A phenylalanine on a loop near the end of the chain stands out in the site on our target, an ester cyclase from a Solirubrobacterales bacterium. The binder is a 69-residue minibinder. Every structure here is computed, and every verdict on binding is a prediction drawn from it rather than a measurement.

Target sequence: MSSTINSSIDVALRTQLDYYGEGRYDLAEEVVTADYVDHEAPPGTPAGPEGANAVLRWLRGAFNDLSYQVKDAFGDGDRVAIRLITRGTHTGEFMGKPATGRSFEMEAIHLYRIENGRVAEHWAKRDDLALAHQIGLFE

Starting binder: NKKKKKKRLAYFVMQMKMVLGDGSGSYKLVEELAKKGKSPKEILKIVEENFDFPEEIIKLMRSAVKLVE

Folding the sequences together gives this model.
Amino acid sequence: MSSTINSSIDVALRTQLDYYGEGRYDLAEEVVTADYVDHEAPPGTPAGPEGANAVLRWLRGAFNDLSYQVKDAFGDGDRVAIRLITRGTHTGEFMGKPATGRSFEMEAIHLYRIENGRVAEHWAKRDDLALAHQIGLFE
Amino acid sequence: NKKKKKKRLAYFVMQMKMVLGDGSGSYKLVEELAKKGKSPKEILKIVEENFDFPEEIIKLMRSAVKLVE
């Protein structure tokens, strides 16, 4: 296994767990590139660390205890996939729904492209309907 | 008032992504109509006219409109 594959996995895990999982806004410039693109971000989200922090603020504004449990992680070159369980409590407004106090558990796969030791791109496939059902989003 | 409409539209688009999936033709139509400034009600009407959905999906889409009204 090349050190590039191991290094890319470490970068992605740091971003997912330290940055997103601990709400470390101060890490944004260390973990994402200046031109970083989050393909999952709401329309109009800026590129780079500013956009990453906007997404993190939005997520933790809705779920102040957001956490991740890694189930699987692997990489090939500059690409890393992480399968994980996302957990949170609906403590703030989310997509028009006021806080319900309900908890959720949602499986997701996150895909990262690594460039020069930082995340350059992010995609995800999430079980969003499971989240919506558990917090009563559409009730 | 204009800021409120943009926020409601953004929420609606994200909710429709959850319901329809971002790889679907119906969601692509939602995105296009939202860029043109159509309201959630207008978007739902047009999307329902252009695609066949199971009744369960129709109910979720209608709930999404109500949530952002």
């Amino acid at each position: 296994m090349s050190s590039t594959i191991n290094s890319s996995i470490d970068v992605a895990l740091r971003t997912q767990l330290d940055y997103y999982g601990e709400g470390r806004y101060d890490l944004a410039e260390e973990v994402v590139t200046a031109d970083y693109v989050d393909h999952e971000a709401p329309p109009g989200t800026p590129a780079g660390p500013e956009g990453a922090n906007a997404v993190l603020r939005w997520l933790r504004g809705a779920f102040n205890d957001l956490s991740y449990q890694v189930k699987d992680a692997f990489g090939d070159g500059d690409r890393v996939a992480i399968r994980l369980i996302t957990r949170g409590t609906h403590t703030g407004e989310f997509m028009g729904k006021p806080a319900t106090g309900r908890s959720f558990e949602m499986e997701a796969i996150h895909l990262y492209r690594i460039e020069n030791g930082r995340v350059a791109e992010h995609w995800a496939k999430r079980d969003d309907l499971a989240l919506a059902h558990q917090i009563g989003l559409f009730e | 008032n204009k800021k409120k409409k943009k926020k409601r539209l953004a929420y609606f688009v994200m909710q429709m992504k959850m319901v329809l999936g971002d790889g679907s033709g119906s969601y692509k139509l939602v995105e296009e109509l939202a860029k043109k400034g159509k309201s959630p009600k207008e978007i739902l009407k047009i999307v329902e006219e252009n695609f066949d959905f199971p009744e369960e999906i129709i109910k979720l889409m209608r709930s999404a409109v109500k949530l952002v009204e």

That phenylalanine, Phe138, is surrounded by the binder's Gln15 and Val19 on helix 1 and Leu60, Ser63 and Ala64 on helix 4. Helix 1 also covers target Met95. We compare each variant with its parent, the best design so far.

Problem: Do Y11N, L60K and L67A improve predicted binding?

Solution: No, they make it far worse. In the parent, Tyr11 rests on target Met95 and Gly96, Leu60 on Phe138, and Leu67 on Lys97 and Leu137. The variant has no reliable placement, perhaps because so much nonpolar surface disappears at once.

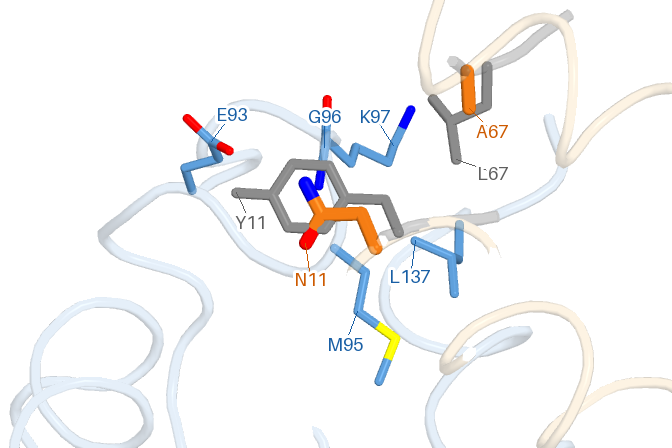
Y11N and L67A, with old side chains gray, new ones orange, and target residues including Met95 and Leu137 blue. Throughout, dashed lines are the polar contacts of just the one model drawn; some don't hold up in repeat predictions, and the text doesn't count them.

Problem: Is the Y11F, V19A, D22Y variant predicted to bind worse than the parent?

Solution: Yes, far worse, and its position is uncertain. Phenylalanine keeps the ring at 11, but alanine shortens a side chain touching target Phe138, and tyrosine cannot replace the salt bridge from the binder's loop residue Asp22 to target Lys125.

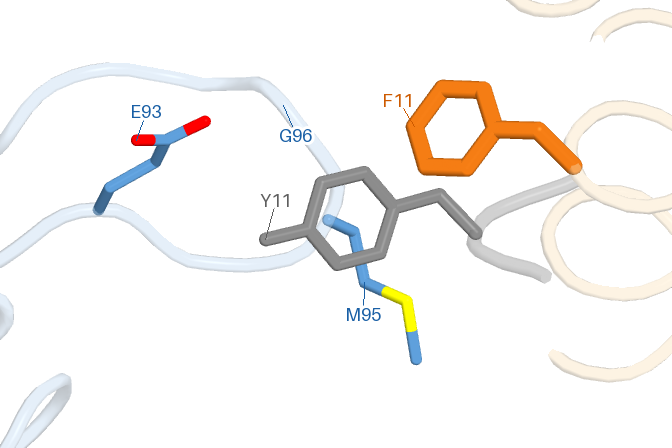
Y11F beside target Glu93, Met95 and Gly96.

Problem: What happens to binding with Y11K, K17S and L67W?

Solution: It is predicted to fall steeply. Serine gives up the salt bridge from Lys17, on helix 1, to target Glu40. Lysine brings charge toward target Met95, and tryptophan adds bulk by Leu137. Without a dependable structure, each remains a suspect.

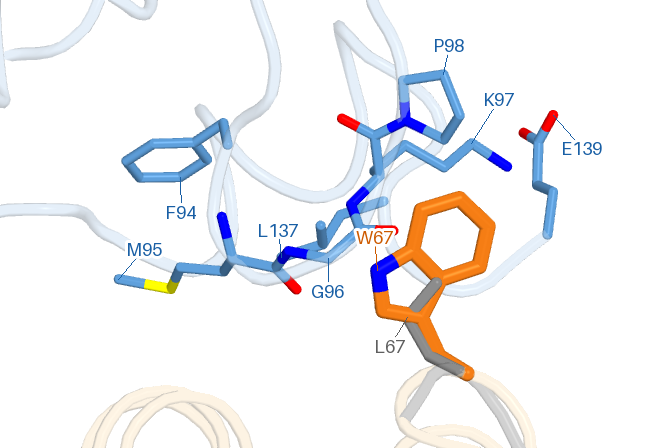
L67W overlaid on the parent's pose, near target Lys97 and Leu137.

Problem: Do K17H, L60V and A64V strengthen modelled binding?

Solution: No, they weaken it greatly, leaving no clear docking arrangement. Mostly neutral histidine is a poor replacement for lysine opposite target Glu40. The valines reshape the surface holding Phe138, and their branching generally suits helices less well.

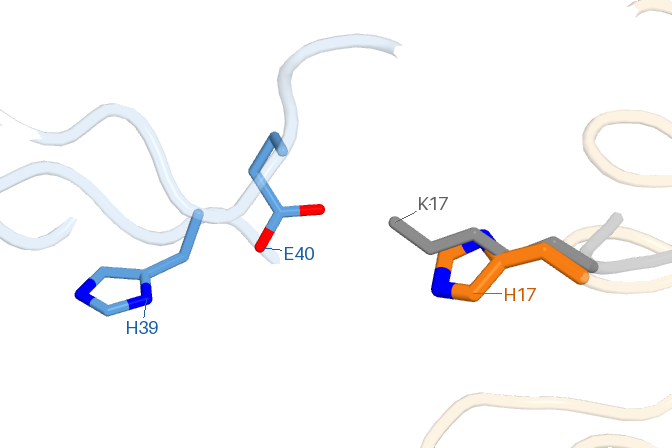
K17H overlaid on the parent's pose, by target His39 and Glu40.

Problem: Should we expect K17F, L60K and S63P to bind worse than the parent?

Solution: Yes, the prediction is much worse, with no trustworthy placement. Again the charge facing target Glu40 is removed. Two neighbors of Phe138 also change, and proline, lacking a backbone hydrogen-bond donor, may disrupt helix 4.

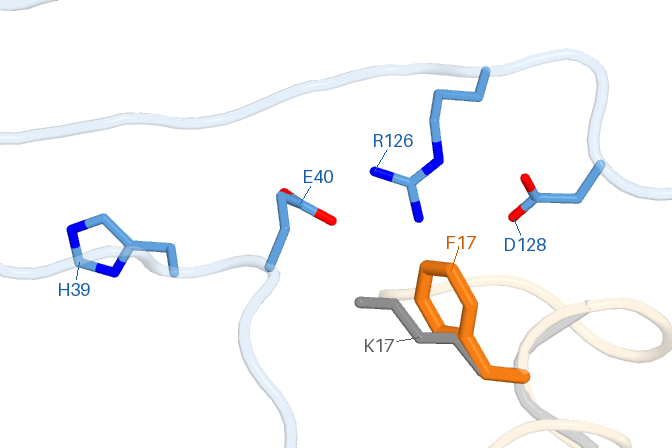
K17F overlaid on the parent's pose, near target Glu40 and Arg126.

Problem: Where does binding go with K7E, Y11I and D22A?

Solution: It is predicted to stay about level, so we keep the parent. Binder Lys7 only grazes target Glu93, and Glu7 makes no lasting contact. Ile11 keeps target Met95 but loses Gly96. Ala22 forfeits the Lys125 salt bridge while removing a negative charge near Glu40, and binder Leu67 now reaches Phe138. These effects may offset one another.

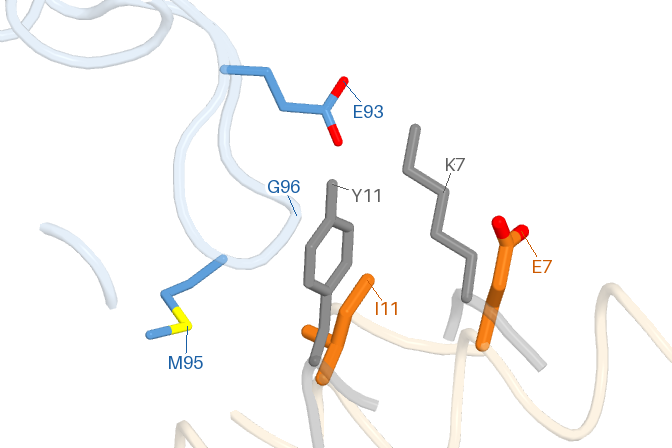
Y11I and K7E near target Glu93, Met95 and Gly96.

Problem: Do K7V, M14K and L60N improve computed binding?

Solution: No, it becomes far worse. The parent's Met14 lies against target Pro42, Trp58 and Met95, a nonpolar patch likely to disfavor lysine. Asparagine also replaces a greasy contact with Phe138. The variant's own contacts cannot be established.

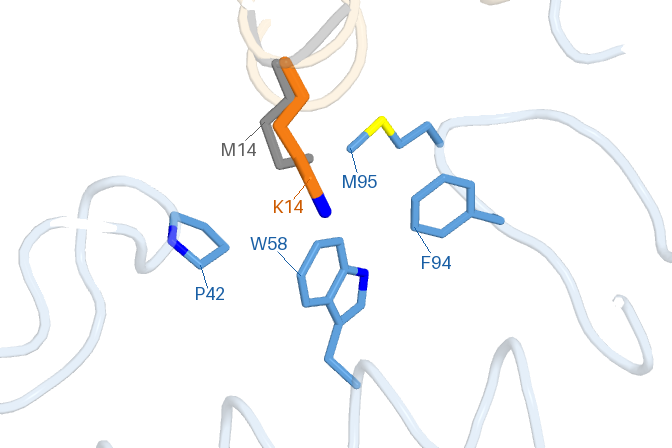
M14K overlaid on the parent's pose, among target Pro42, Trp58 and Met95.

Problem: Is the M14Q, Q15S, A64N variant a weaker predicted binder than the parent?

Solution: Yes, much weaker, with no settled placement. Binder Gln15 hydrogen-bonds to the backbone of target Met95 and touches Phe138, and serine may be too short for either. The other substitutions put polar amides against nonpolar surfaces.

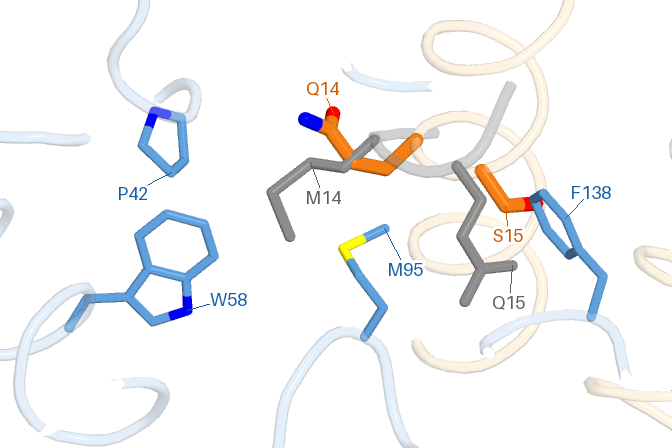
M14Q and Q15S with target Trp58, Met95 and Phe138.

Problem: What do M18L, D22E and L67R do to binding?

Solution: It is expected to drop sharply. The parent's Met18 reaches target Met95, Asp128 and Leu137, where branched leucine may fit poorly. Arginine brings positive charge toward target Lys97, while glutamate preserves the charge at 22. No convincing complex emerges to test these ideas.

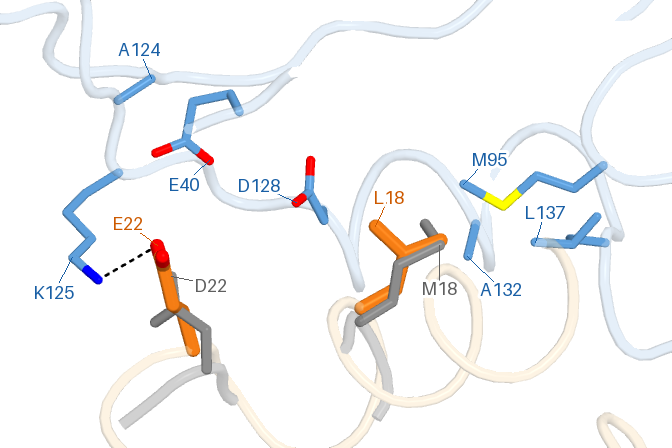
M18L and D22E near target Met95, Lys125 and Asp128.

Problem: Do K7H, M18L and S63W help predicted binding?

Solution: No, they hurt it badly and leave the placement unresolved. M18L appears in another steep loss, which suggests that flexible methionine matters there. But tryptophan at 63 could also crowd target Phe138, so the cause stays open.

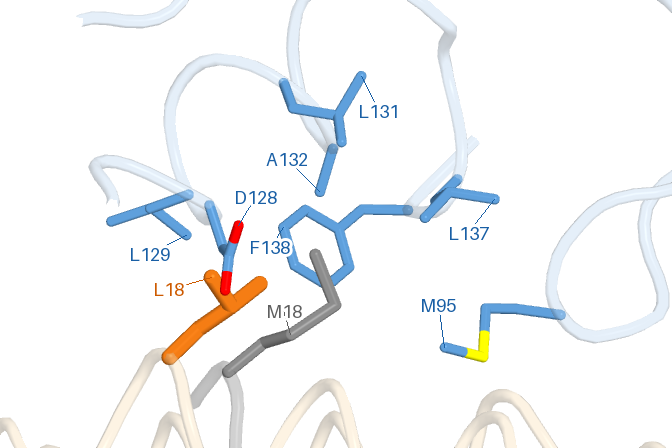
M18L among target Met95, Asp128 and Leu137.

Problem: Is the Q15M, L60E, L67I variant worse at binding than the parent?

Solution: No, it is predicted to be far better, and it becomes the parent. Met15 gives up glutamine's hydrogen bond but lies against target Met95, Phe138 and now Leu137. Glu60 stays against Phe138 and adds a hydrogen bond to target His133. Ile67 retains leucine's contacts, while binder Met18 shifts from Met95 and Leu137 toward Phe94. Fuller nonpolar coverage and the new hydrogen bond plausibly help, though we cannot divide the credit.

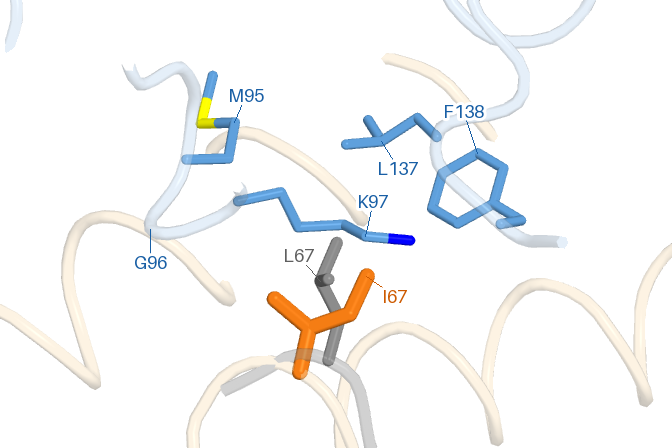
L67I beside target Lys97, Leu137 and Phe138.

Problem: What happens to binding when we add K6R, Y11N and D22E?

Solution: It is predicted to rise, and all three carry forward. Neither residue at 6 holds a target contact. Asn11 keeps target Met95 and releases Gly96, which binder Ile67 picks up. Glu22 retains the Lys125 salt bridge without sitting close to target Glu40, possibly easing repulsion. Notice that Y11N and D22E both appeared in earlier losses: a combination's result need not apply to each member.

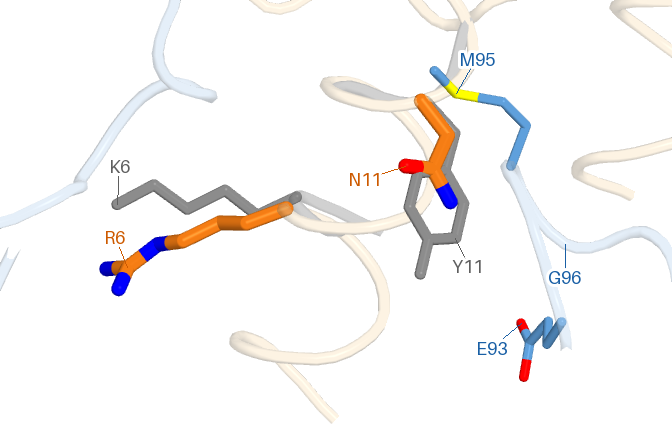
Y11N and K6R with target Glu93, Met95 and Gly96.

Problem: Do N11M, M18Y and V19W improve modelled binding?

Solution: No, it is far worse, and the binder cannot be placed with assurance. In this parent, Asn11 touches target Met95, Met18 sits among Phe94, Met95 and Asp128, and Val19 meets Phe138. Adjacent large rings may overfill that space.

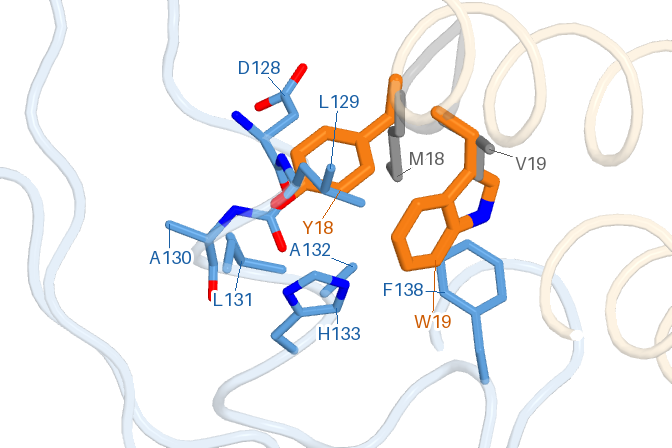
M18Y and V19W overlaid on the parent's pose, near target Asp128, His133 and Phe138.

Problem: Is the M15I, E56Y, E60K variant computed to bind worse than the parent?

Solution: Yes, far worse. Ile15 loses target Leu137, and Lys60 keeps Phe138 but loses the His133 hydrogen bond. Binder Ser63 lets go of Phe138, and position 56 still makes no stable contact. A new salt bridge from binder Lys7 to target Glu93 apparently cannot compensate.

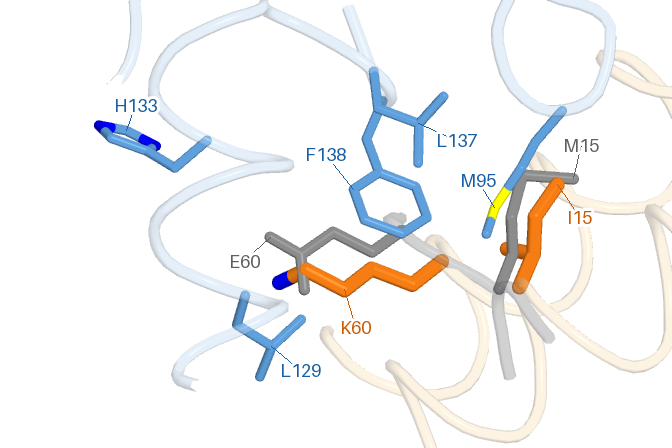
M15I and E60K with target His133, Leu137 and Phe138.

Problem: How does binding respond to K7M, S63E and I67V?

Solution: It is predicted to go down. Glu63 touches target Phe138 and Glu139 but lacks serine's hydrogen bond to the Phe138 backbone. Val67 keeps target Gly96 and trades Leu137 for Lys97, while position 7 remains unengaged. These losses seem to outweigh a new contact between binder Ala64 and Phe138.

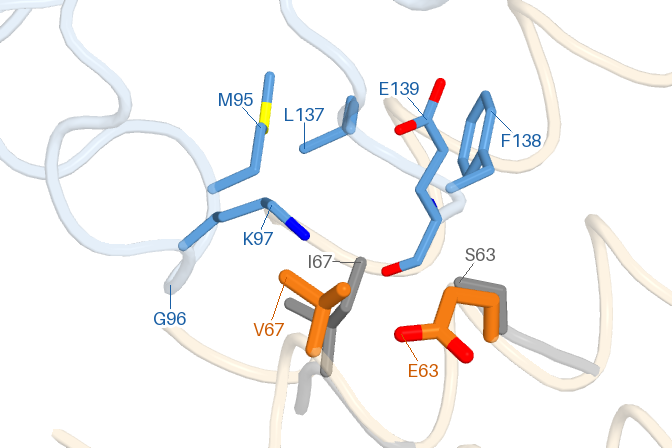
I67V and S63E near target Lys97, Leu137, Phe138 and Glu139.

Problem: Do M14W, E22I and E60F improve predicted binding?

Solution: No, they make it far worse, with no credible docking. The new side chains can form neither the salt bridge to target Lys125 nor the hydrogen bond to His133, and tryptophan may be too large beside Pro42 and Trp58.

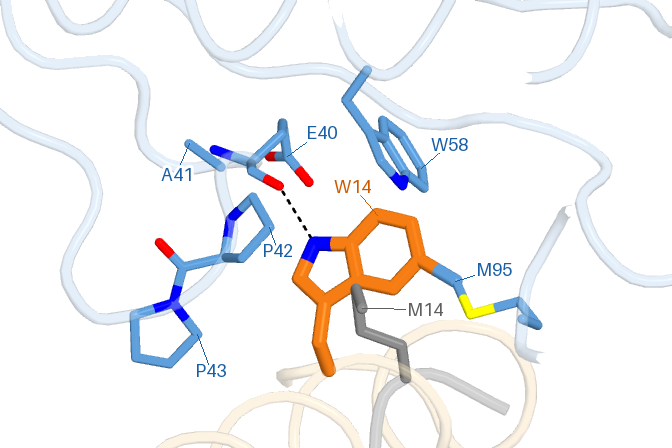
M14W beside target Pro42, Trp58 and Met95.

The best design therefore carries K6R, Y11N, Q15M, D22E, L60E and L67I. It has a confidently modelled interface and is predicted to bind far better than the start.

Final sequence: NKKKKRKRLANFVMMMKMVLGEGSGSYKLVEELAKKGKSPKEILKIVEENFDFPEEIIKEMRSAVKIVE

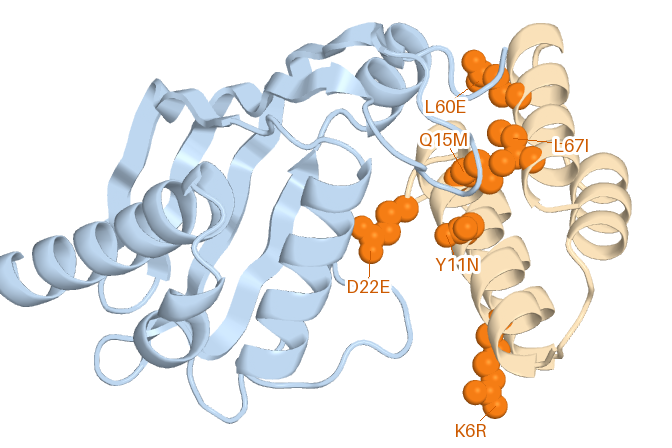
The final complex, with the target pale blue, the binder pale orange, and side chains that differ from the start as orange spheres.

So what does this target want? The predictions favor flexible nonpolar side chains on helix 1: methionines at 14, 15 and 18 around target Met95, with Val19 against Phe138. On helix 4, they favor Glu60 hydrogen-bonding to target His133, a small Ser63 bonding to the Phe138 backbone, and Ile67 reaching Leu137. Binder Lys17 and Glu22 supply opposite charges for target Glu40 and Lys125, while position 11 needs no aromatic ring.

The predictions disfavor variants with polar residues at 14, bulky rings at 14, 18 or 19, leucine at 18, or lysine at 60, and those that remove the charge at 17. Because the substitutions always come in groups, each of these preferences remains an inference.